Fitting a helical minibinder to a mixed polar and aromatic surface

A surface that mixes aromatic rings, acidic side chains and exposed backbone poses a chemical problem: a binder must cover the rings while giving the polar groups partners to replace the water they lose. Here that surface belongs to a large polyvalent protein associated domain-containing protein, possibly one domain of it, and the binder is an 88-residue helical miniprotein.

Target sequence: MAYMNKEKKAKIVEAVKAVLPKGWKATFAIRHYSTIVCTIRSGPFDLVSKMDHKSVKEGYPDGFTYININHYHAHTYSSDKEFTATLEKIINALNTDNYDRSDIMTDYFNVGHYIDLQFGSWDKPFKNSAA

Starting binder: DRAREILDEKFAHLYHRFKNLFADFLPFNAGDGALLAEFRAYKDKMEAALERRERHPSDLEPDEQAYRDLRREFYRLRRQYPEILAAQ

Folding the sequences together gives this model.
């Protein structure tokens, strides 16, 4: 059964901080006792420019810039190979001591923990600290 | 209670799958306002169901039905976006 507590979180946070580039600021939360939520709050880059997909540049209808990352498909967001490699390192760190032995066909779930990676949040967009 | 734990994990897994589906949707479909509204409505339903679980953890049957309904809707949403299902 998926489980997240302060001790598991602390180990994962240490691993993420070891690979987080200078100037990137992240917050971490536990959601529903099962999920680590990593929110990149700010960094010294323009997020929309870095994630060159057109839809990212248009933002949400309410004008906020907020980007959820599907951590299984991190390579689909940016043509910047270094940025993509950084995302992959962060995801690997978020997977510290993780496993997935689930069987979706039978609704059997046996996961170490779930990961939610995002830039900004619904109510607080990502901030370019170089601006 | 084992039944509570199983149900809570089902909701957590479904939320996780939805979050990833929405993450795949937005970069390619931000201009489809009606469908974006469907995704946001689904998210609100998931959040309400999780909040109800927290308030009434012993009352399993309504939440088991809610899980089945949300699971059905998830697969309906997923089917609408075959390009999201492809490996990227």
């Amino acid at each position: 059964m998926a489980y997240m507590n302060k001790e598991k979180k602390a180990k994962i946070v240490e691993a993420v901080k070891a690979v987080l580039p200078k100037g990137w600021k992240a917050t971490f939360a536990i959601r529903h006792y099962s999920t680590i939520v990593c929110t990149i709050r700010s960094g010294p880059f323009d997020l929309v420019s870095k994630m060159d997909h057109k839809s990212v540049k248009e933002g949400y209808p309410d004008g906020f810039t907020y980007i959820n990352i599907n951590h299984y498909h991190a390579h689909t967001y940016s043509s910047d190979k270094e940025f993509t490699a950084t995302l992959e390192k962060i995801i690997n760190a978020l997977n510290t001591d993780n496993y997935d032995r689930s069987d979706i066909m039978t609704d059997y779930f046996n996961v170490g923990h779930y990961i939610d990676l995002q830039f900004g949040s619904w109510d607080k967009p990502f901030k370019n600290s170089a601006a | 209670d084992r039944a509570r734990e199983i149900l809570d994990e089902k909701f957590a897994h479904l939320y996780h799958r939805f979050k990833n589906l929405f993450a795949d949707f937005l970069p390619f479909n931000a201009g489809d306002g009606a469908l974006l509204a469907e995704f946001r409505a689904y998210k609100d339903k998931m959040e309400a169901a999780l909040e109800r679980r927290e308030r009434h953890p012993s009352d399993l049957e309504p939440d088991e039905q809610a899980y089945r309904d949300l699971r059905r809707e998830f697969y309906r949403l997923r089917r609408q976006y075959p390009e999201i299902l492809a490996a990227q």

All structures and binding outcomes here come from computation rather than experiment.

At the start, the binder's first helix supplies most of the interface, running from target Met1 and Phe109 past Tyr114 and Asn70 to His53. Helix 2 meets target His32 and Trp122, and helix 3 reaches target Asp107. Each candidate is made from the baseline, the best design so far, and compared with it.

Candidate 1. The E9Y variant is predicted to bind far more weakly than the baseline. Binder Glu9, in helix 1, rests against target Met1, Ala2 and Phe109 and hydrogen-bonds to the Ala2 backbone. The variant cannot be placed reliably on the target, so its contacts are unknown, but a bulky ring may fit this spot poorly. Glu9 stays.

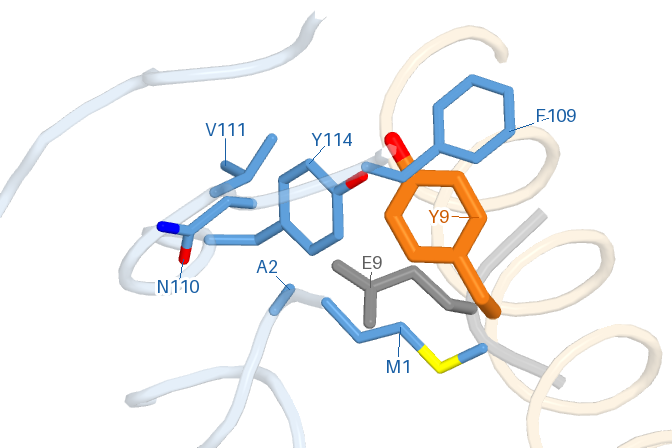
E9Y near target Met1, Ala2 and Phe109, with the old side chain in gray, the new one in orange and target residues in blue. Here and below, any dashes link polar atoms that lie close in one sampled model; the discussion ignores those that don't recur across predictions.

Candidate 2. With R40F in place, the modelled binder falls far short of the baseline. Binder Arg40, in helix 2, lies against target Trp122, and arginine can pair favorably with an aromatic face. Phenylalanine removes that charge and flexibility, though the variant's pose is too uncertain to establish a cause. The swap is dropped.

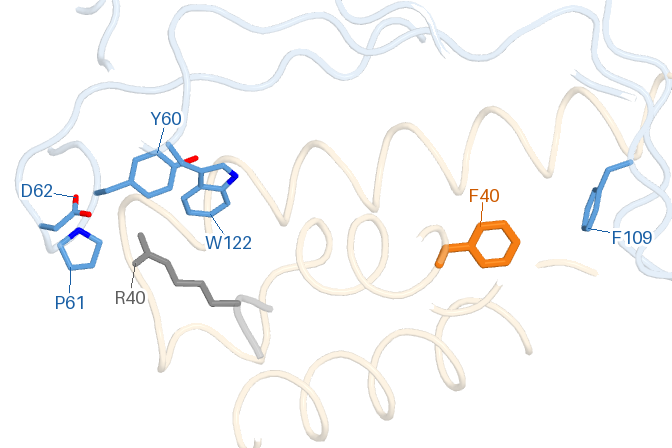
R40F, laid onto the earlier design's pose, with target Tyr60, Pro61 and Trp122.

Candidate 3. Swapping in N20A is expected to weaken binding. Binder Asn20, in helix 1, touches target Asn70 and hydrogen-bonds to it through its own backbone. No dependable pose emerges for the variant. Alanine retains the backbone groups, so lost side-chain packing is a plausible explanation. The baseline stands.

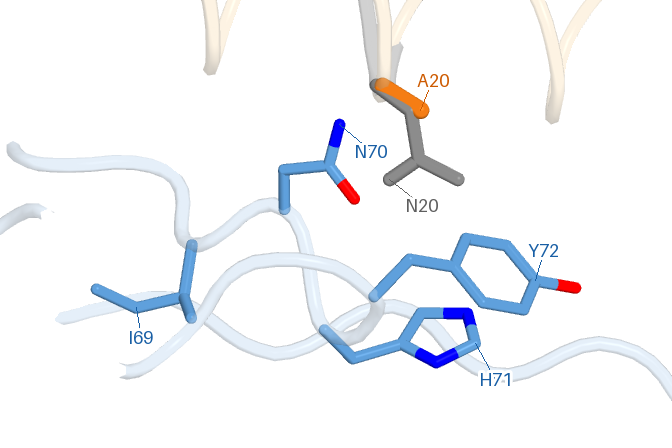
N20A, laid onto the earlier design's pose, with target Asn70 and Tyr72.

Candidate 4. Against the baseline, the E9I variant is computed to bind far more weakly. Isoleucine puts a nonpolar side chain, branched close to the backbone, where glutamate meets the target's amino terminus. The pose is again unresolved, so an awkward fit is only an inference. The swap is discarded.

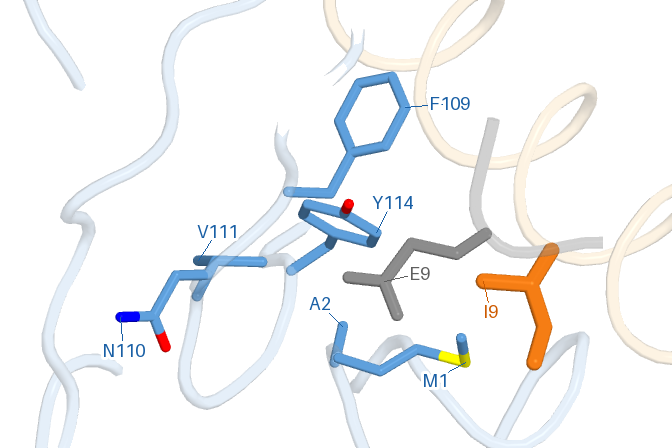
E9I beside target Met1, Ala2 and Phe109.

Candidate 5. With P27R in place, the binder is predicted to outbind the baseline by a wide margin. Binder Pro27, late in helix 1, touches only target His53. Arg27 keeps that contact, lies against target Tyr77 and hydrogen-bonds to the backbones of Asp52 and Thr76, while its own backbone bonds to that of target Lys54. Elsewhere, binder Lys10 gains packing against target Asp107. Arginine's reach and hydrogen-bond donors probably satisfy groups that proline cannot. P27R is carried forward.

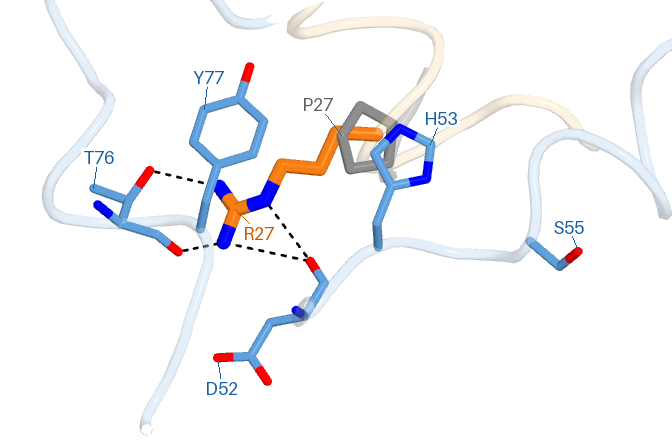
P27R among target Asp52, His53, Thr76 and Tyr77.

Candidate 6. Swapping in R40L and Y67H is expected to leave a much weaker binder. In this baseline, binder Arg40 only grazes target Gly59, whereas Tyr67, in helix 3, packs against and hydrogen-bonds to target Asp107. Neither replacement holds a lasting contact. Binder Arg17 gains a salt bridge to Asp107, but Glu9 loses target Ala2 and Phe109. Histidine may be too short to replace tyrosine, although either swap could be responsible. Both are dropped.

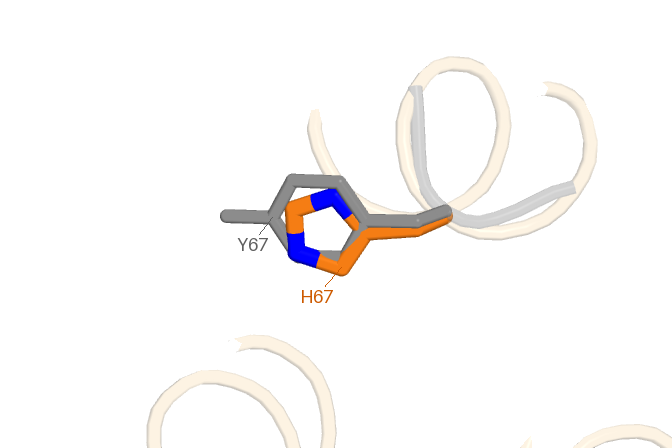
Y67H, with the old binder laid onto the new pose and no target residue close enough to draw.

Candidate 7. E9I, now tried alongside Arg27, gives weaker predicted binding than the baseline. Binder Ile9 still touches target Met1, Ala2 and Phe109, but lacks glutamate's hydrogen bonds to the Ala2 backbone and Tyr114. New bonds elsewhere, including one from binder His13 to Tyr114, do not compensate. Isoleucine may cover polar groups without offering them a partner. Glu9 remains.

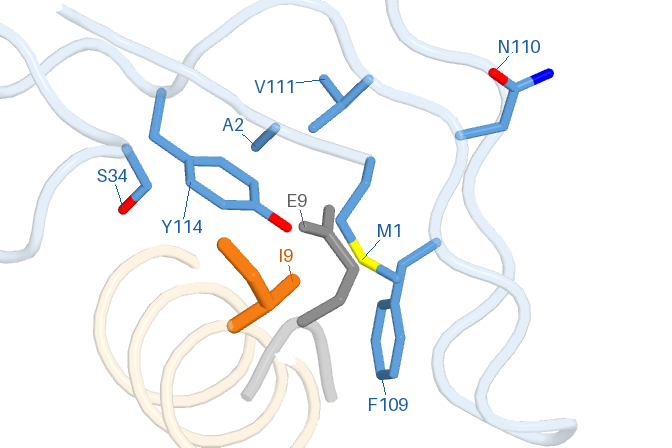
E9I with target Met1, Ala2, Phe109 and Tyr114.

Candidate 8. With R17Y and K19Q in helix 1, the modelled binder underperforms the baseline. Tyr17 settles against target Ile104, which Arg17 only brushes. Gln19 replaces lysine's like-charge encounter with target Arg31 by a hydrogen bond, but gives up the salt bridge to target Asp116. Binder Lys10 also loses its bridge to target Asp107. The lost charge pairs may outweigh the gains, though the swaps cannot be judged separately. Neither is kept.

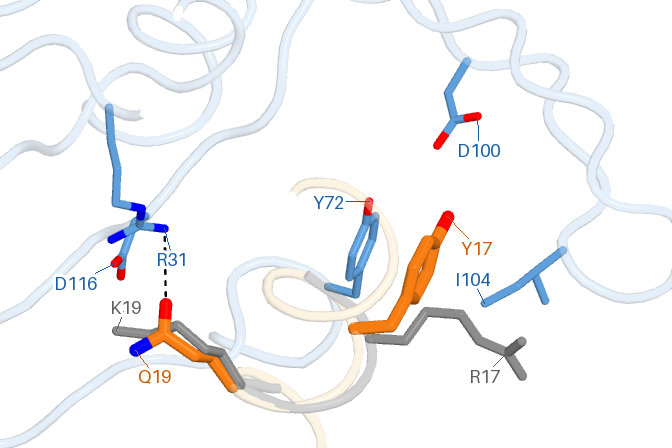
R17Y and K19Q with target Arg31, Ile104 and Asp116.

Candidate 9. Swapping in K10R and A12L, both in helix 1, is predicted to strengthen binding. Arg10 preserves lysine's salt bridge to target Asp107 and its packing against Asp107 and Phe109, and adds a hydrogen bond to the Asp107 backbone. Leu12 touches target Tyr114, as alanine does, and also reaches His32. Binder His16 gains a bond to target Thr35, while binder Tyr15 leaves target Arg31. Extra hydrogen bonding and fuller packing could each contribute. Both swaps enter the baseline.

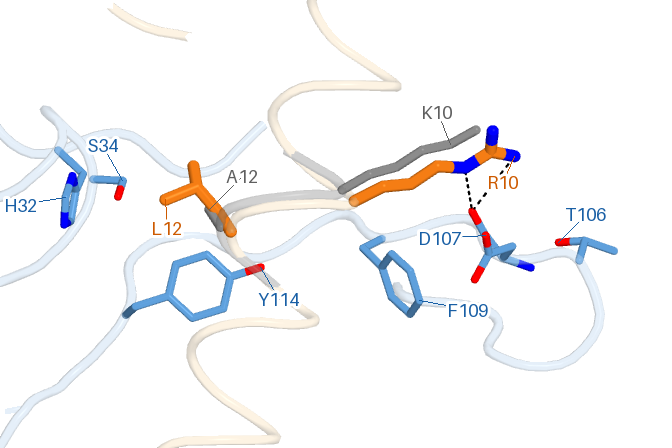
K10R and A12L with target His32, Asp107, Phe109 and Tyr114.

Candidate 10. The R71K variant and the baseline are computed to bind about equally. At this helix 3 position, either side chain forms a salt bridge with target Asp107, suggesting that positive charge is sufficient. A new bond from the backbone of binder Asp24 to target Tyr77 brings no clear benefit. Arg71 stays.

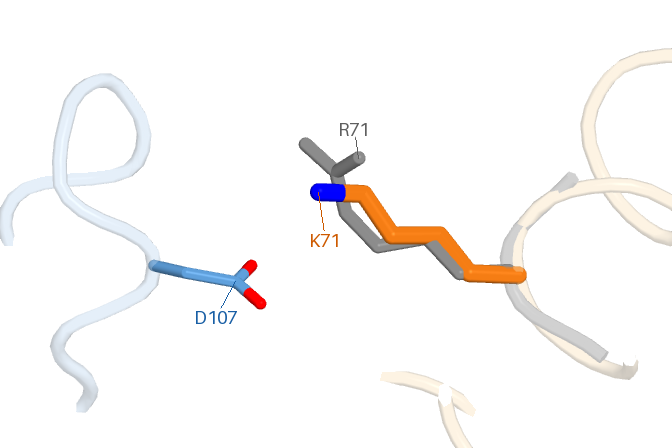
R71K beside target Asp107.

Candidate 11. With R10K and H13M in place, the binder is predicted to trail the baseline. Lys10 holds none of arginine's contacts with target Asp107 and Phe109 steadily, while Met13, in helix 1, covers target Phe109 and Tyr114 as histidine does. The visible loss is at position 10, yet lysine engages Asp107 in an earlier baseline, so methionine may share responsibility. The pair is dropped.

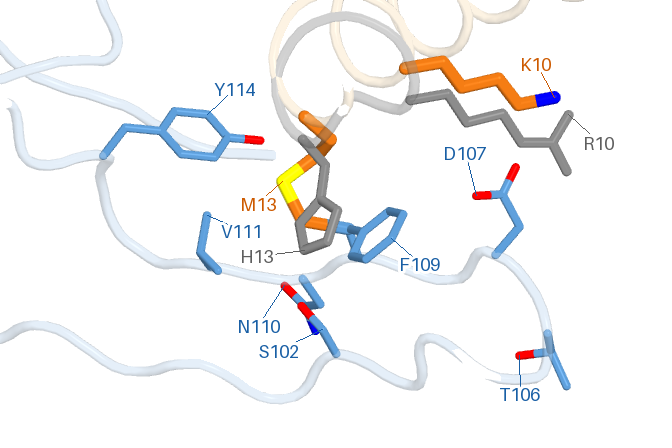
R10K and H13M with target Asp107, Phe109 and Tyr114.

Candidate 12. Introducing H13W and A23W into helix 1 is expected to weaken binding. Trp13 keeps target Phe109 and reaches Ile104, but exchanges packing against Tyr114 for a bond from its own backbone. Trp23 touches target Asn68 and Asn70, as alanine does, without the backbone bond to Tyr77. Binder Arg27 loses target His53 and its Asp52 backbone bond while gaining contacts with Val56 and Thr76. The large rings may displace the helix. Neither is retained.

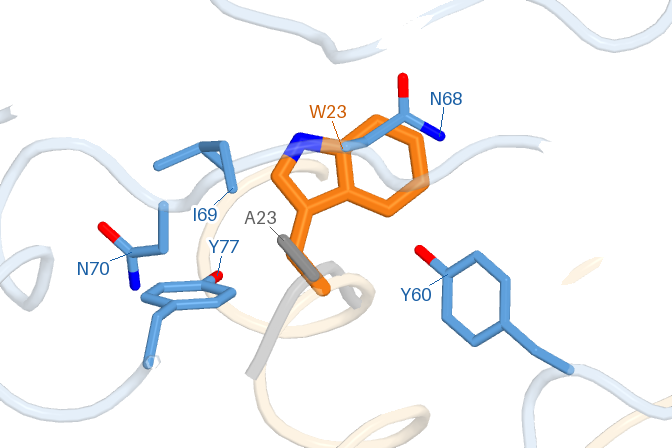
A23W near target Asn68, Asn70 and Tyr77.

Candidate 13. The N20L variant is predicted to bind more tightly than the baseline. Leu20 gives up asparagine's backbone hydrogen bond to target Asn70 but packs against both Asn70 and Tyr72. Other contacts shift: binder Asp8 meets target Met1 and binder Arg27 gains a bond to target Thr76, while binder Leu12 leaves target His32 and binder Glu9 and His16 lose hydrogen bonds. Together with N20A, this suggests that position 20 rewards enough bulk to pack and need not be polar. N20L is carried forward.

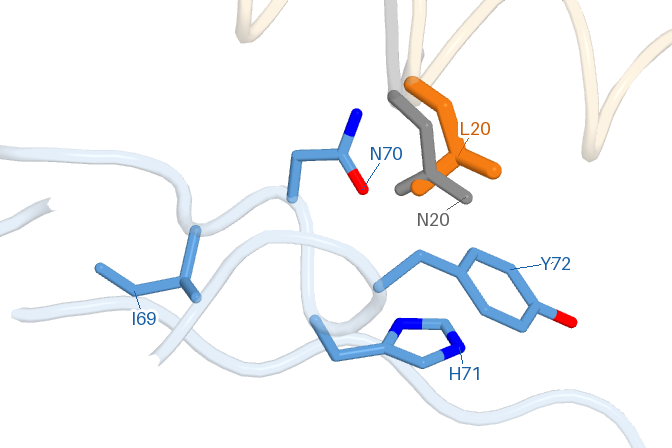
N20L beside target Asn70 and Tyr72.

Candidate 14. With D8L and R76Q in place, the modelled binder underperforms the baseline. Binder Asp8, in helix 1, touches target Met1, but Leu8 finds no stable partner. Position 76, in helix 3, has no lasting target contact before or after. Binder Arg10 also loses packing against target Asp107. The contacts do not reveal which swap matters, and both are discarded.

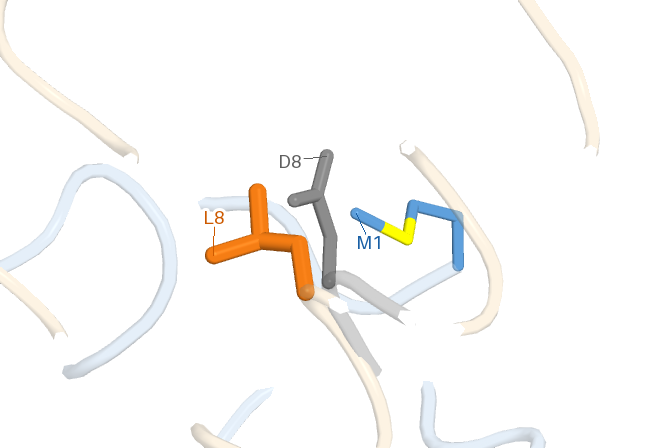
D8L near target Met1.

Candidate 15. Swapping in E47D is expected to leave a weaker binder. Binder Glu47, in helix 2, hydrogen-bonds to target His32, whereas Asp47 makes no persistent contact. Packing is also lost elsewhere, including between binder Leu12 and target Tyr114. Aspartate has the same charge but is one methylene shorter, so reach is the likely problem. Glu47 stays.

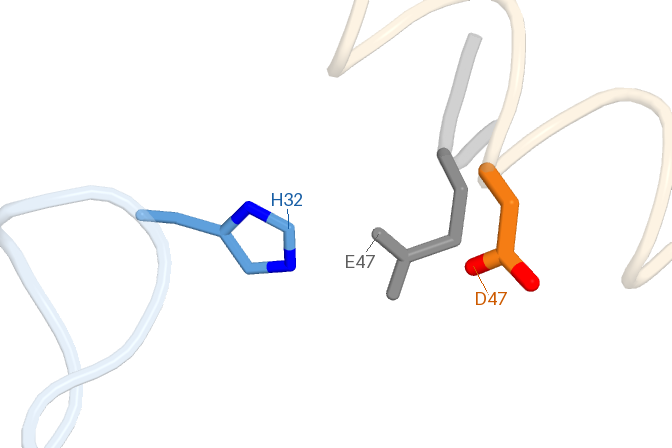
E47D near target His32.

Candidate 16. The A30P variant is computed to bind about as well as the baseline. Binder Ala30, in the loop after helix 1, touches target Lys54, Ser55 and Glu58. Proline loses Glu58, while binder Glu9 gains contacts with target Asn110 and Tyr114. The loop seems to tolerate the rigid ring without profiting from it. Ala30 remains.

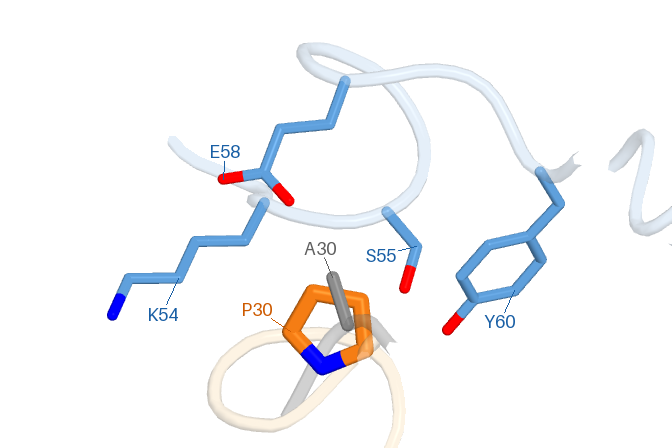
A30P with target Lys54, Ser55 and Glu58.

Candidate 17. With E9G in place, the binder is predicted to roughly match the baseline. Binder Glu9 here touches target Met1 and Phe109 and bonds to the backbones of Ala2, Asn110 and Val111. Glycine merely skims Phe109 and Tyr114. Binder Ile6 gains target Tyr108, but binder Arg71 loses its salt bridge. These contacts do not explain the tie. Given the tyrosine and isoleucine results, unsuitable bulk may cost more here than a missing side chain, although the baselines differ. Glu9 is kept.

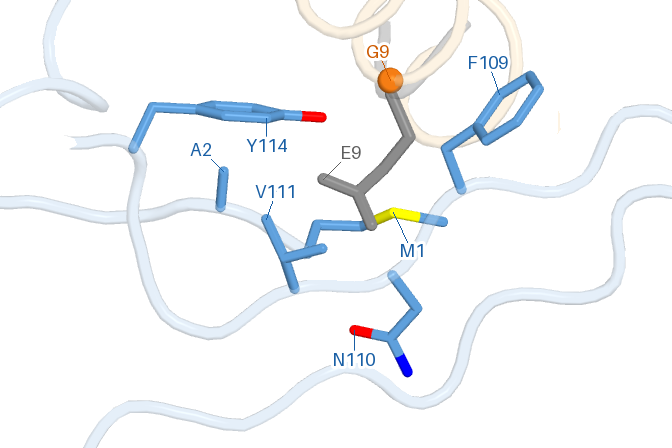
E9G with target Met1, Ala2, Phe109, Asn110 and Val111.

The best design overall is candidate 13, which carries K10R, A12L, N20L and P27R. It has a confidently modelled interface and is predicted to bind far better than the start.

Final binder: DRAREILDERFLHLYHRFKLLFADFLRFNAGDGALLAEFRAYKDKMEAALERRERHPSDLEPDEQAYRDLRREFYRLRRQYPEILAAQ

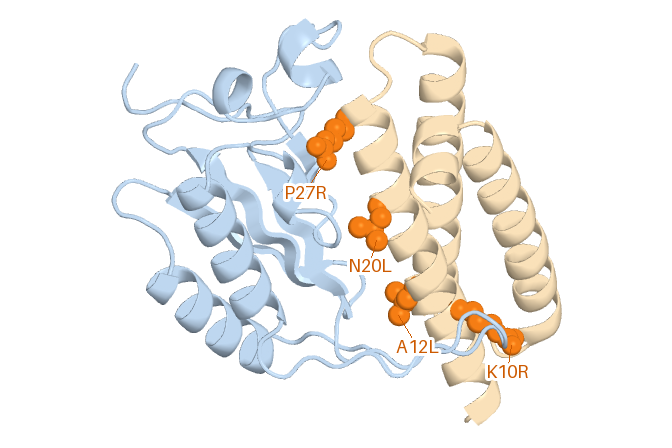
The final complex, with the target in pale blue, the binder in pale orange and side chains that differ from the start as orange spheres.

The predictions favor a binder whose first helix joins polar anchors with close packing. Arginine at position 27 brings the largest gain, reaching target Asp52, Thr76 and Tyr77. Leucine at 20 covers target Asn70 and Tyr72. Arginine at 10 and leucine at 12, favored as a pair, engage target Asp107 and Tyr114 respectively. Supporting these are an acid long enough to reach target His32 from position 47 and either arginine or lysine at 71 facing Asp107. Binder His13, Lys19 and Tyr67 are sensible to retain, though each is changed only alongside another swap.

The predictions disfavor tyrosine or isoleucine at binder position 9, alanine at 20, phenylalanine at 40, aspartate at 47 and paired tryptophans at 13 and 23. On this target, they favor added bulk where it reaches a nearby ring or backbone group while leaving the surrounding polar anchors in place.